# Ranking nanobody variants against a lipid-transfer protein

The surface this nanobody covers is mostly helical, a patch of glycines, small polar side chains and hydrophobic groups bordered by loops. It belongs to a non-specific lipid-transfer protein from the plant order Malpighiales. All structures and binding outcomes here come from a predictive model, not from measurement.

Target: MGKRVMMGFWAFGLIVLLMSSAKTVHGITCGGALIALQPCLSFLVGIDPSPDASCCQAVASINQQANTKEIRQQLCQCFKQSGSSFGVQPEKAKQIPDLCHVQVPVPIDPNVDCST

Starting nanobody: QVQLVESGGGLVQAGGSLRLSCAASGFTSNIQLFAWFRRAPGKEREFVAAIFVSNGYTFYTDSVKGRFTISRDHAKNTVSLQMNSLRPEDTAVYYCAARRVSPNSDDFGTYWGQGTRVTVSA

Predicted complex (target, then binder):
Amino acid sequence: MGKRVMMGFWAFGLIVLLMSSAKTVHGITCGGALIALQPCLSFLVGIDPSPDASCCQAVASINQQANTKEIRQQLCQCFKQSGSSFGVQPEKAKQIPDLCHVQVPVPIDPNVDCST
Amino acid sequence: QVQLVESGGGLVQAGGSLRLSCAASGFTSNIQLFAWFRRAPGKEREFVAAIFVSNGYTFYTDSVKGRFTISRDHAKNTVSLQMNSLRPEDTAVYYCAARRVSPNSDDFGTYWGQGTRVTVSA
Repeated sequence: MGKRVMMGFWAFGLIVLLMSSAKTVHGITCGGALIALQPCLSFLVGIDPSPDASCCQAVASINQQANTKEIRQQLCQCFKQSGSSFGVQPEKAKQIPDLCHVQVPVPIDPNVDCST
Repeated sequence: QVQLVESGGGLVQAGGSLRLSCAASGFTSNIQLFAWFRRAPGKEREFVAAIFVSNGYTFYTDSVKGRFTISRDHAKNTVSLQMNSLRPEDTAVYYCAARRVSPNSDDFGTYWGQGTRVTVSA
């Protein structure tokens, strides 16, 4: 059973966003995470060739704050639901861990199940 | 809720100019950015331009750089897209969008106008 456990949170930038369904459990809110990732948006839509330092610092900070399964699942749902209509490109989103040198549990598959 | 109403579309000859406007009303606090998207016949909606509210930074898709300018009038809560040197390839319905994000909650939303049609004839 070789399923990918979760999508990279960058892939969720493609989804036109509804009112948040994510709930804060023990830390960072969905809105807080989306604001922190603002510097990544021009890279995620394909305008910039690489993420800048502010983007990478935000990614690292969110990864550090997502230190429980509950927070990671909430952020997974937040990013899955938040995205899309700003033209965030999944291929750009999946490059973030490597380009920013951060370790994240990152499914490439858009069919990730956030419950795991 | 945020309401967005576009205006300024129409028919124009290639090489001409149009200025699109987007009026934002309703509960407009915590808007992170405004954007313009477009949908050409038979194609998916694509990103055109955006402006961040906090610092006024702008970015554009490559095909419109140097020809289109996004700007914002904070006092009037309007966003504009000045479109110069128009080409037939710019023919599309143009949509204004706004992204609201509250820093201390899980509330966020993306809001869309109904669109304004731009036709560029050869």

Numbering is sequential along each chain, not by an antibody scheme. Initially, the binder's CDR3 lies along target Thr29 to Ile35 and reaches Ser82 and Phe86. CDR1 meets target Gln38 and Phe86, CDR2 covers Gln38, Leu41 and Ser42, and framework phenylalanines touch Ile47 and Phe86.

## CDR3 and CDR2 across the helices

The first design changes binder Tyr57 to His and Phe108 to Trp, and it ranks higher than the start. Phe108 rests against target Cys30, Leu34 and Ser82; the larger indole keeps those contacts and adds Gln81 and Ser85. Position 57 makes no steady contact either way, so Trp is the likelier cause, though it is not tested alone. Both substitutions enter the running best.

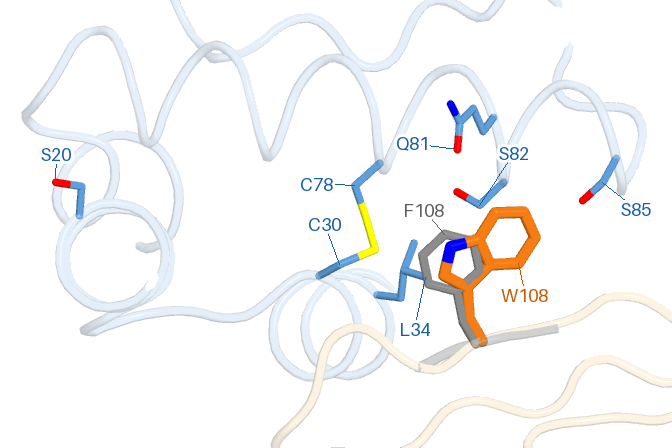
Binder Phe108 to Trp, with the old side chain gray, the new one orange, and target residues including Leu34, Gln81 and Ser85 blue. In every panel, a dashed line is a polar contact in that particular model; only those that persist from model to model count as bonds in the text.

With binder Phe59 to Asp, Ser102 to Val and Asp106 to Lys, the modelled interaction gets far weaker. No reliable pose emerges, so only the old contacts offer clues. Phe59 covers target Leu41, Ser42 and Ile47, a largely greasy patch that probably suits a carboxylate poorly. Lys would also be unlikely to reproduce the hydrogen bond from Asp106 to the target's Cys30 backbone.

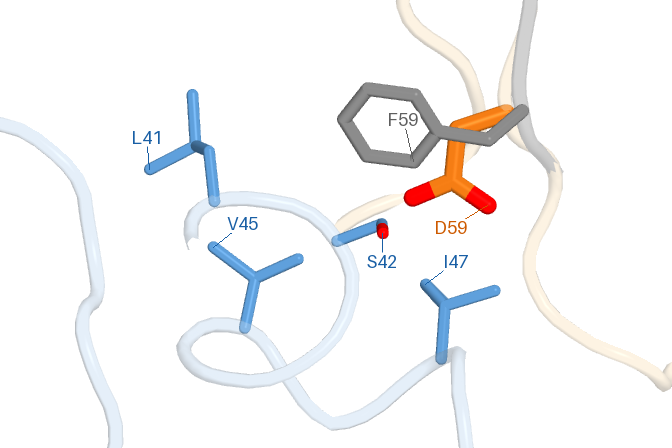
Binder Phe59 to Asp, overlaid on the earlier pose beside target Leu41, Ser42, Val45 and Ile47.

Changing binder Ser54 to Tyr, Phe59 to Ser and Trp108 to Ser ranks far lower, leaving the placement uncertain. The serines remove aromatic surface from both the target's Leu41 patch and its Gln81 to Ser85 stretch, a plausible cause. Tyr also adds bulk where Ser54 only grazes target Gln38.

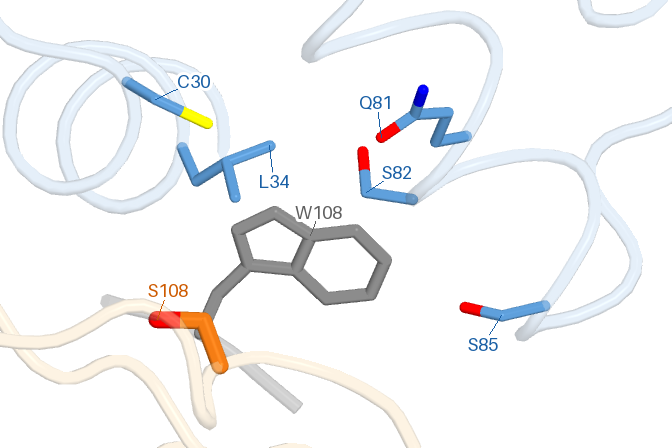
Binder Trp108 to Ser on the earlier pose, with target Cys30, Leu34, Gln81, Ser82 and Ser85.

Next come binder Phe52 to Tyr, Pro103 to Gln and Asp106 to Leu. The design ranks far lower and has no dependable pose. In the running best, Phe52 lies against target Gln38 and Leu41, while Pro103 touches target Ile35 and shares a backbone hydrogen bond with Gly32. Losing proline may loosen CDR3, and Leu106 has no side-chain group for hydrogen bonding.

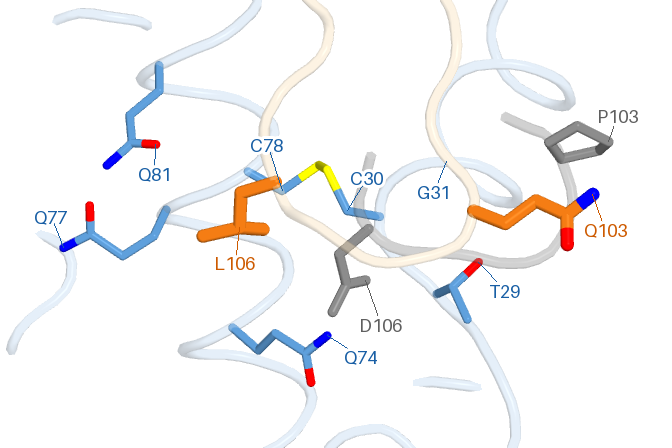
Binder Asp106 to Leu and Pro103 to Gln on the earlier pose, near target Thr29, Cys30, Gly31 and Gln74.

Pairing binder Pro103 to Gln with Trp108 to Leu makes the modelled interaction much weaker, with no settled arrangement. Leu is hydrophobic but probably too small to span target Leu34 and Ser85 as the indole does. Its effect cannot be separated from the loss of proline.

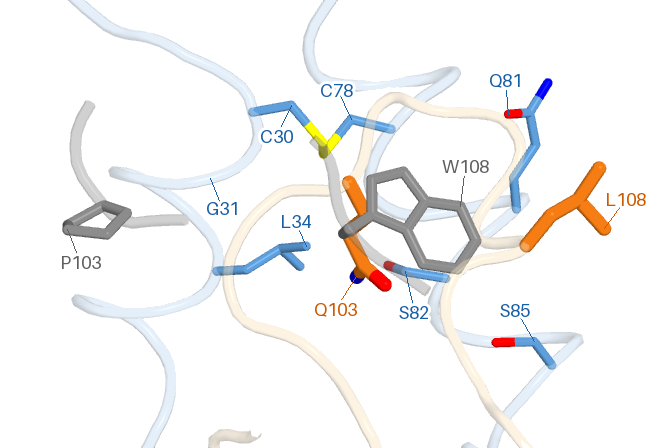
Binder Trp108 to Leu and Pro103 to Gln on the earlier pose, near target Gly31, Leu34, Gln81 and Ser85.

## CDR1 and the CDR3 backbone

A design carrying binder Leu33 to Phe, Pro103 to Thr and Asp106 to Trp ranks far lower and cannot be placed confidently. Leu33 sits against target Leu41 and Phe86, where a ring may be too bulky. Meanwhile, CDR3 loses both its proline and the small polar group beside target Cys30.

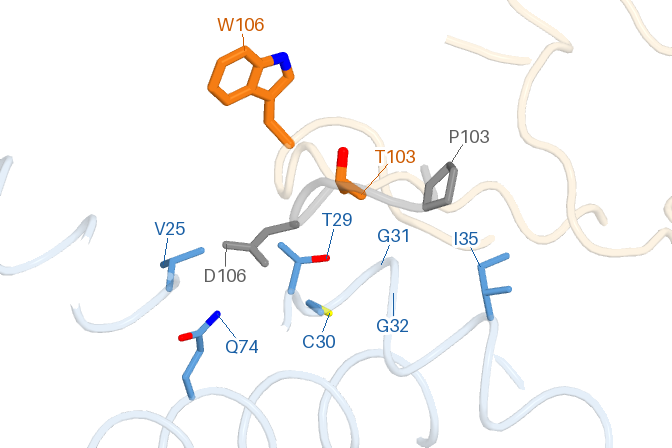
Binder Asp106 to Trp and Pro103 to Thr on the earlier pose, near target Cys30, Gly32, Ile35 and Gln74.

When binder Gln32 goes to Leu and Asn55 to Thr, the modelled interaction weakens sharply and the pose becomes unreliable. Gln32 hydrogen-bonds to target Gln38, which Asn55 merely brushes. Leu cannot replace that amide pairing, making position 32 the stronger suspect.

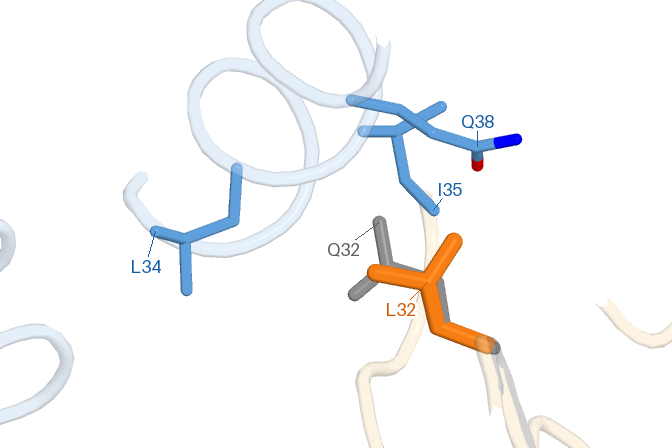
Binder Gln32 to Leu on the earlier pose, with target Leu34, Ile35 and Gln38.

Binder Pro103 to Met with Ser105 to Gly ranks far lower, without a trustworthy pose. Ser105 makes backbone hydrogen bonds with target Thr29 and Gly31. Glycine could make these in principle, so the trouble may be flexibility: both substitutions free a loop that must line up with the target's main chain.

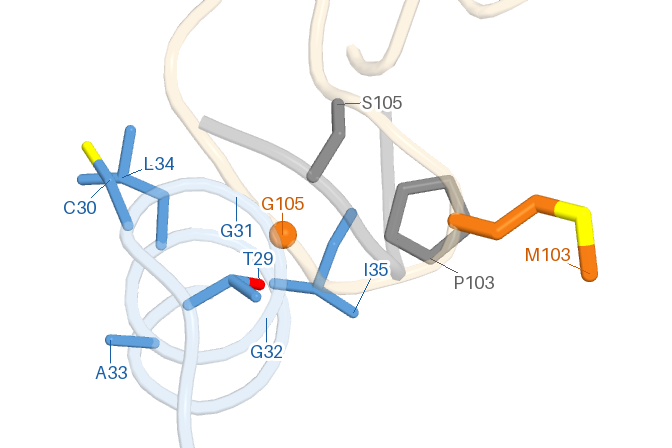
Binder Pro103 to Met and Ser105 to Gly on the earlier pose, along target Thr29 to Ile35.

## The CDR2 flank and the interface rim

Substituting binder Phe59 to Arg and Asn104 to Leu gives a weaker modelled interaction. Arg59 keeps contact with target Ser42 and forms a salt bridge with Asp48, but gives up Leu41 and Ile47. Binder Leu33 and Phe52 also lose target Leu41, and binder Ala35 loses Phe86, although binder Trp112 gains a hydrogen bond to the target's Ser85 backbone. Position 104 skims target Thr29 either way. The new polar contacts apparently do not repay the lost hydrophobic packing.

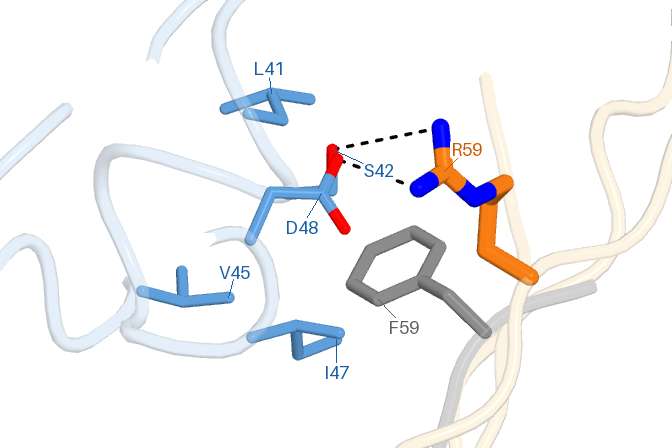
Binder Phe59 to Arg, with target Leu41, Ser42, Val45, Ile47 and Asp48.

With binder Ser29 to Glu, Thr58 to Ser and Ser102 to Asp, the modelled interaction gets stronger. Positions 29 in CDR1 and 58 in CDR2 have no steady target contact before or after, and 102 in CDR3 still only grazes target Gly31 and Gly32. Elsewhere, binder Gln32 gains contact with target Ile35, while Trp108 loses target Cys30. These contacts do not explain the gain. All three substitutions join the running best.

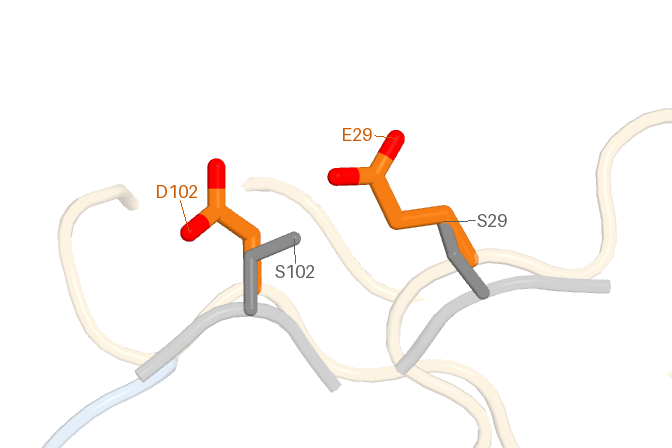
Binder Ser102 to Asp and Ser29 to Glu, with no target residue close enough to draw.

## The CDR3 turn and the central patch

Taking binder Asp102 to Tyr and Ser105 to Tyr ranks far below the running best, and the placement is unresolved. Ser105 lies close enough to target Thr29 and Gly31 for backbone hydrogen bonds, so large rings here and at the lightly touching position 102 may obstruct the loop's approach.

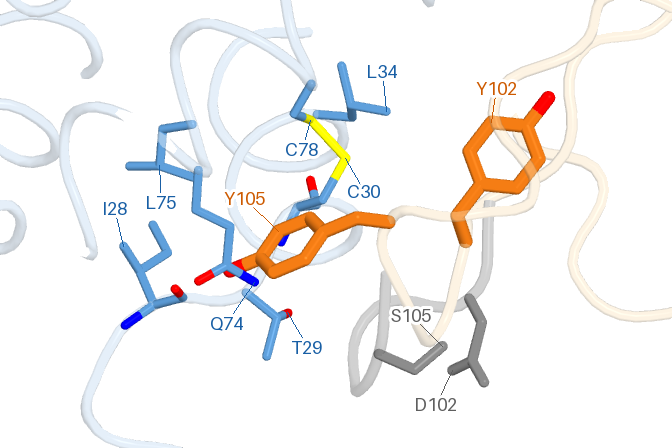
Binder Ser105 to Tyr and Asp102 to Tyr on the earlier pose, near target Thr29, Cys30, Leu34 and Gln74.

Binder Asn30 to Tyr, Phe52 to Leu and Arg99 to Ala together leave the modelled interaction far weaker, with no convincing pose. Asn30 has no steady contact, and Arg99 in CDR3 only brushes target Leu34, Leu41, Ser82 and Phe86. Removing the Phe52 ring from target Gln38 and Leu41 is the most direct explanation, though Arg99 might also support the loop's shape.

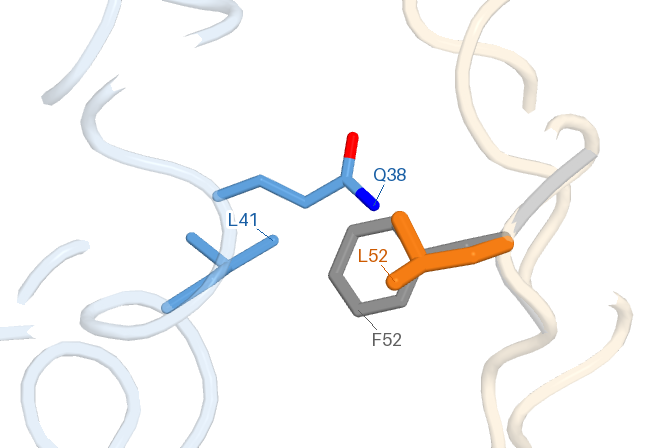
Binder Phe52 to Leu on the earlier pose, with target Gln38 and Leu41.

Combining binder Gln32 to Tyr with Phe52 to Asn ranks far lower. Tyr32 lies against target Ile35 and Gln38 but lacks glutamine's hydrogen bonds to Gln38 and the Leu34 backbone. Asn52 scarcely reaches target Gln38 and loses Leu41. Binder Ser54 also loses its hydrogen bond to target Gln38, while binder Leu33 and Phe59 part from target Leu41 and Ile47, respectively. Polar pairing and hydrophobic cover both seem to suffer.

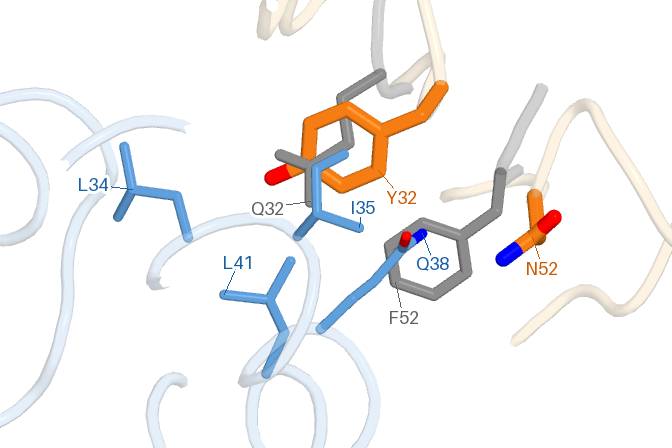
Binder Gln32 to Tyr and Phe52 to Asn, with target Leu34, Ile35, Gln38 and Leu41.

For binder Gln32 to Pro, Arg99 to Phe and Trp108 to Phe, the modelled interaction is much weaker and the pose shifts. Pro32 loses the hydrogen bonds and just grazes target Gln38. Phe108 keeps target Gln81 and Ser82 but trades Leu34 and Ser85 for Cys30. Phe99 settles against target Ser85 and Phe86, yet binder Phe37 and Thr110 lose Phe86, and binder Leu33 loses target Leu41. The new ring may be displacing existing packing.

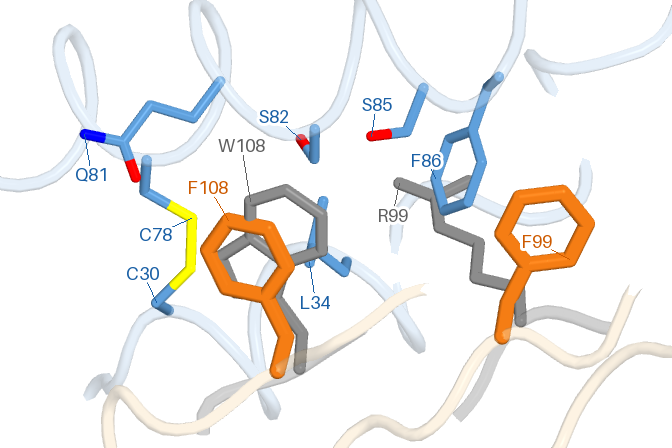
Binder Trp108 to Phe and Arg99 to Phe, near target Cys30, Gln81, Ser82, Ser85 and Phe86.

A design with binder Leu33 to Asn is not the only kind to alter size and polarity together: changing binder Pro103 to Gly and Ser105 to Asp does so in CDR3, and this pair ranks far lower, with no secure pose. The original residues make backbone hydrogen bonds with target Thr29, Gly31 and Gly32. Added flexibility and another charge near binder Asp102 and Asp106 could disturb that alignment.

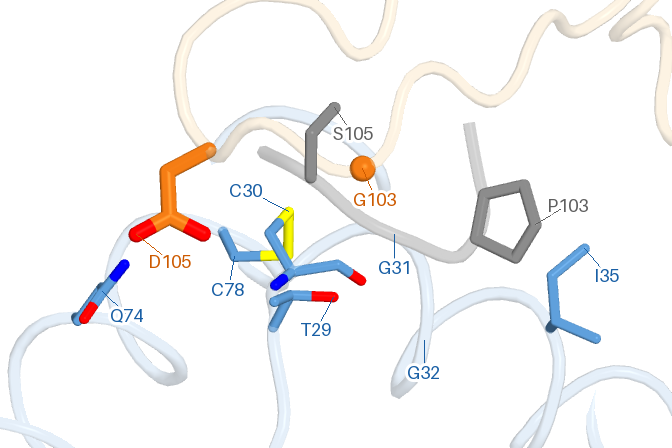
Binder Ser105 to Asp and Pro103 to Gly on the earlier pose, near target Thr29, Gly31 and Gly32.

Changing binder Leu33 to Asn, Pro103 to Thr and Asn104 to Trp greatly weakens the modelled interaction and leaves the pose in doubt. Asn33 would put a polar amide against target Leu41 and Phe86, where leucine fits chemically. CDR3 again loses its proline and gains bulk near target Thr29, so the cause may be shared.

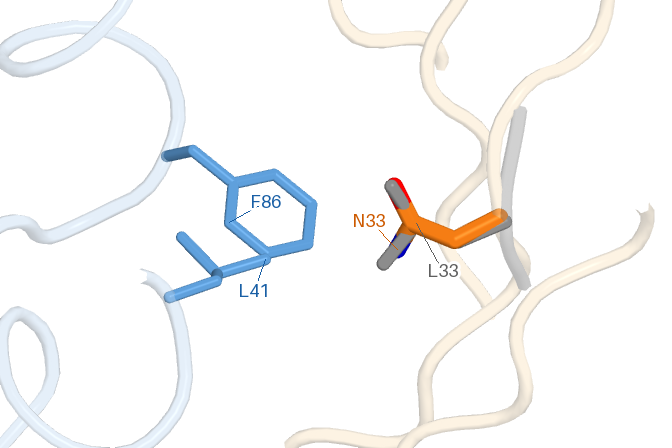
Binder Leu33 to Asn on the earlier pose, with target Leu41 and Phe86.

## The whole interface

The best design overall carries binder Ser29 to Glu, Tyr57 to His, Thr58 to Ser, Ser102 to Asp and Phe108 to Trp. It ranks far higher than the start, and its interface is confidently predicted.

Final nanobody: QVQLVESGGGLVQAGGSLRLSCAASGFTENIQLFAWFRRAPGKEREFVAAIFVSNGHSFYTDSVKGRFTISRDHAKNTVSLQMNSLRPEDTAVYYCAARRVDPNSDDWGTYWGQGTRVTVSA

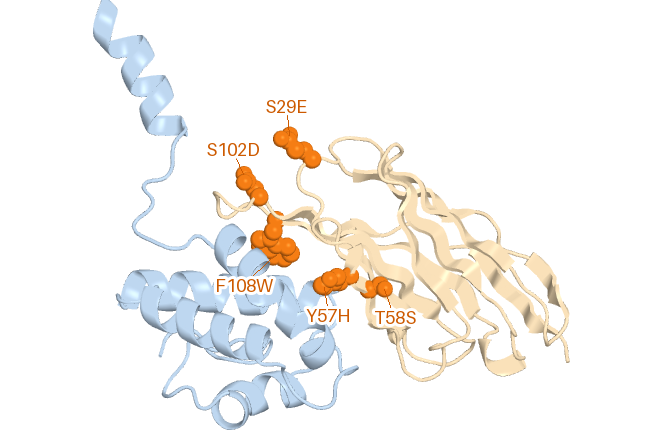
The final complex, with the target pale blue, the binder pale orange and side chains that differ from the start as orange spheres.

The predictions favor a binder that covers target Leu41, Ile47 and Phe86 with hydrophobic side chains, here Leu33, Phe37, Phe47, Phe52 and Phe59. They favor a broad aromatic at binder 108, spanning target Leu34 and the Gln81 to Ser85 stretch, and a hydrogen-bonding glutamine at binder 32 facing target Gln38. In CDR3, they favor keeping Pro103, Ser105 and Asp106, which hydrogen-bond along target Thr29 to Gly32.

Designs rank lower when they put polar or charged groups on the hydrophobic patches, remove the amide at binder 32, or replace those three CDR3 residues. Because every design changes several positions, these preferences are inferred from combinations.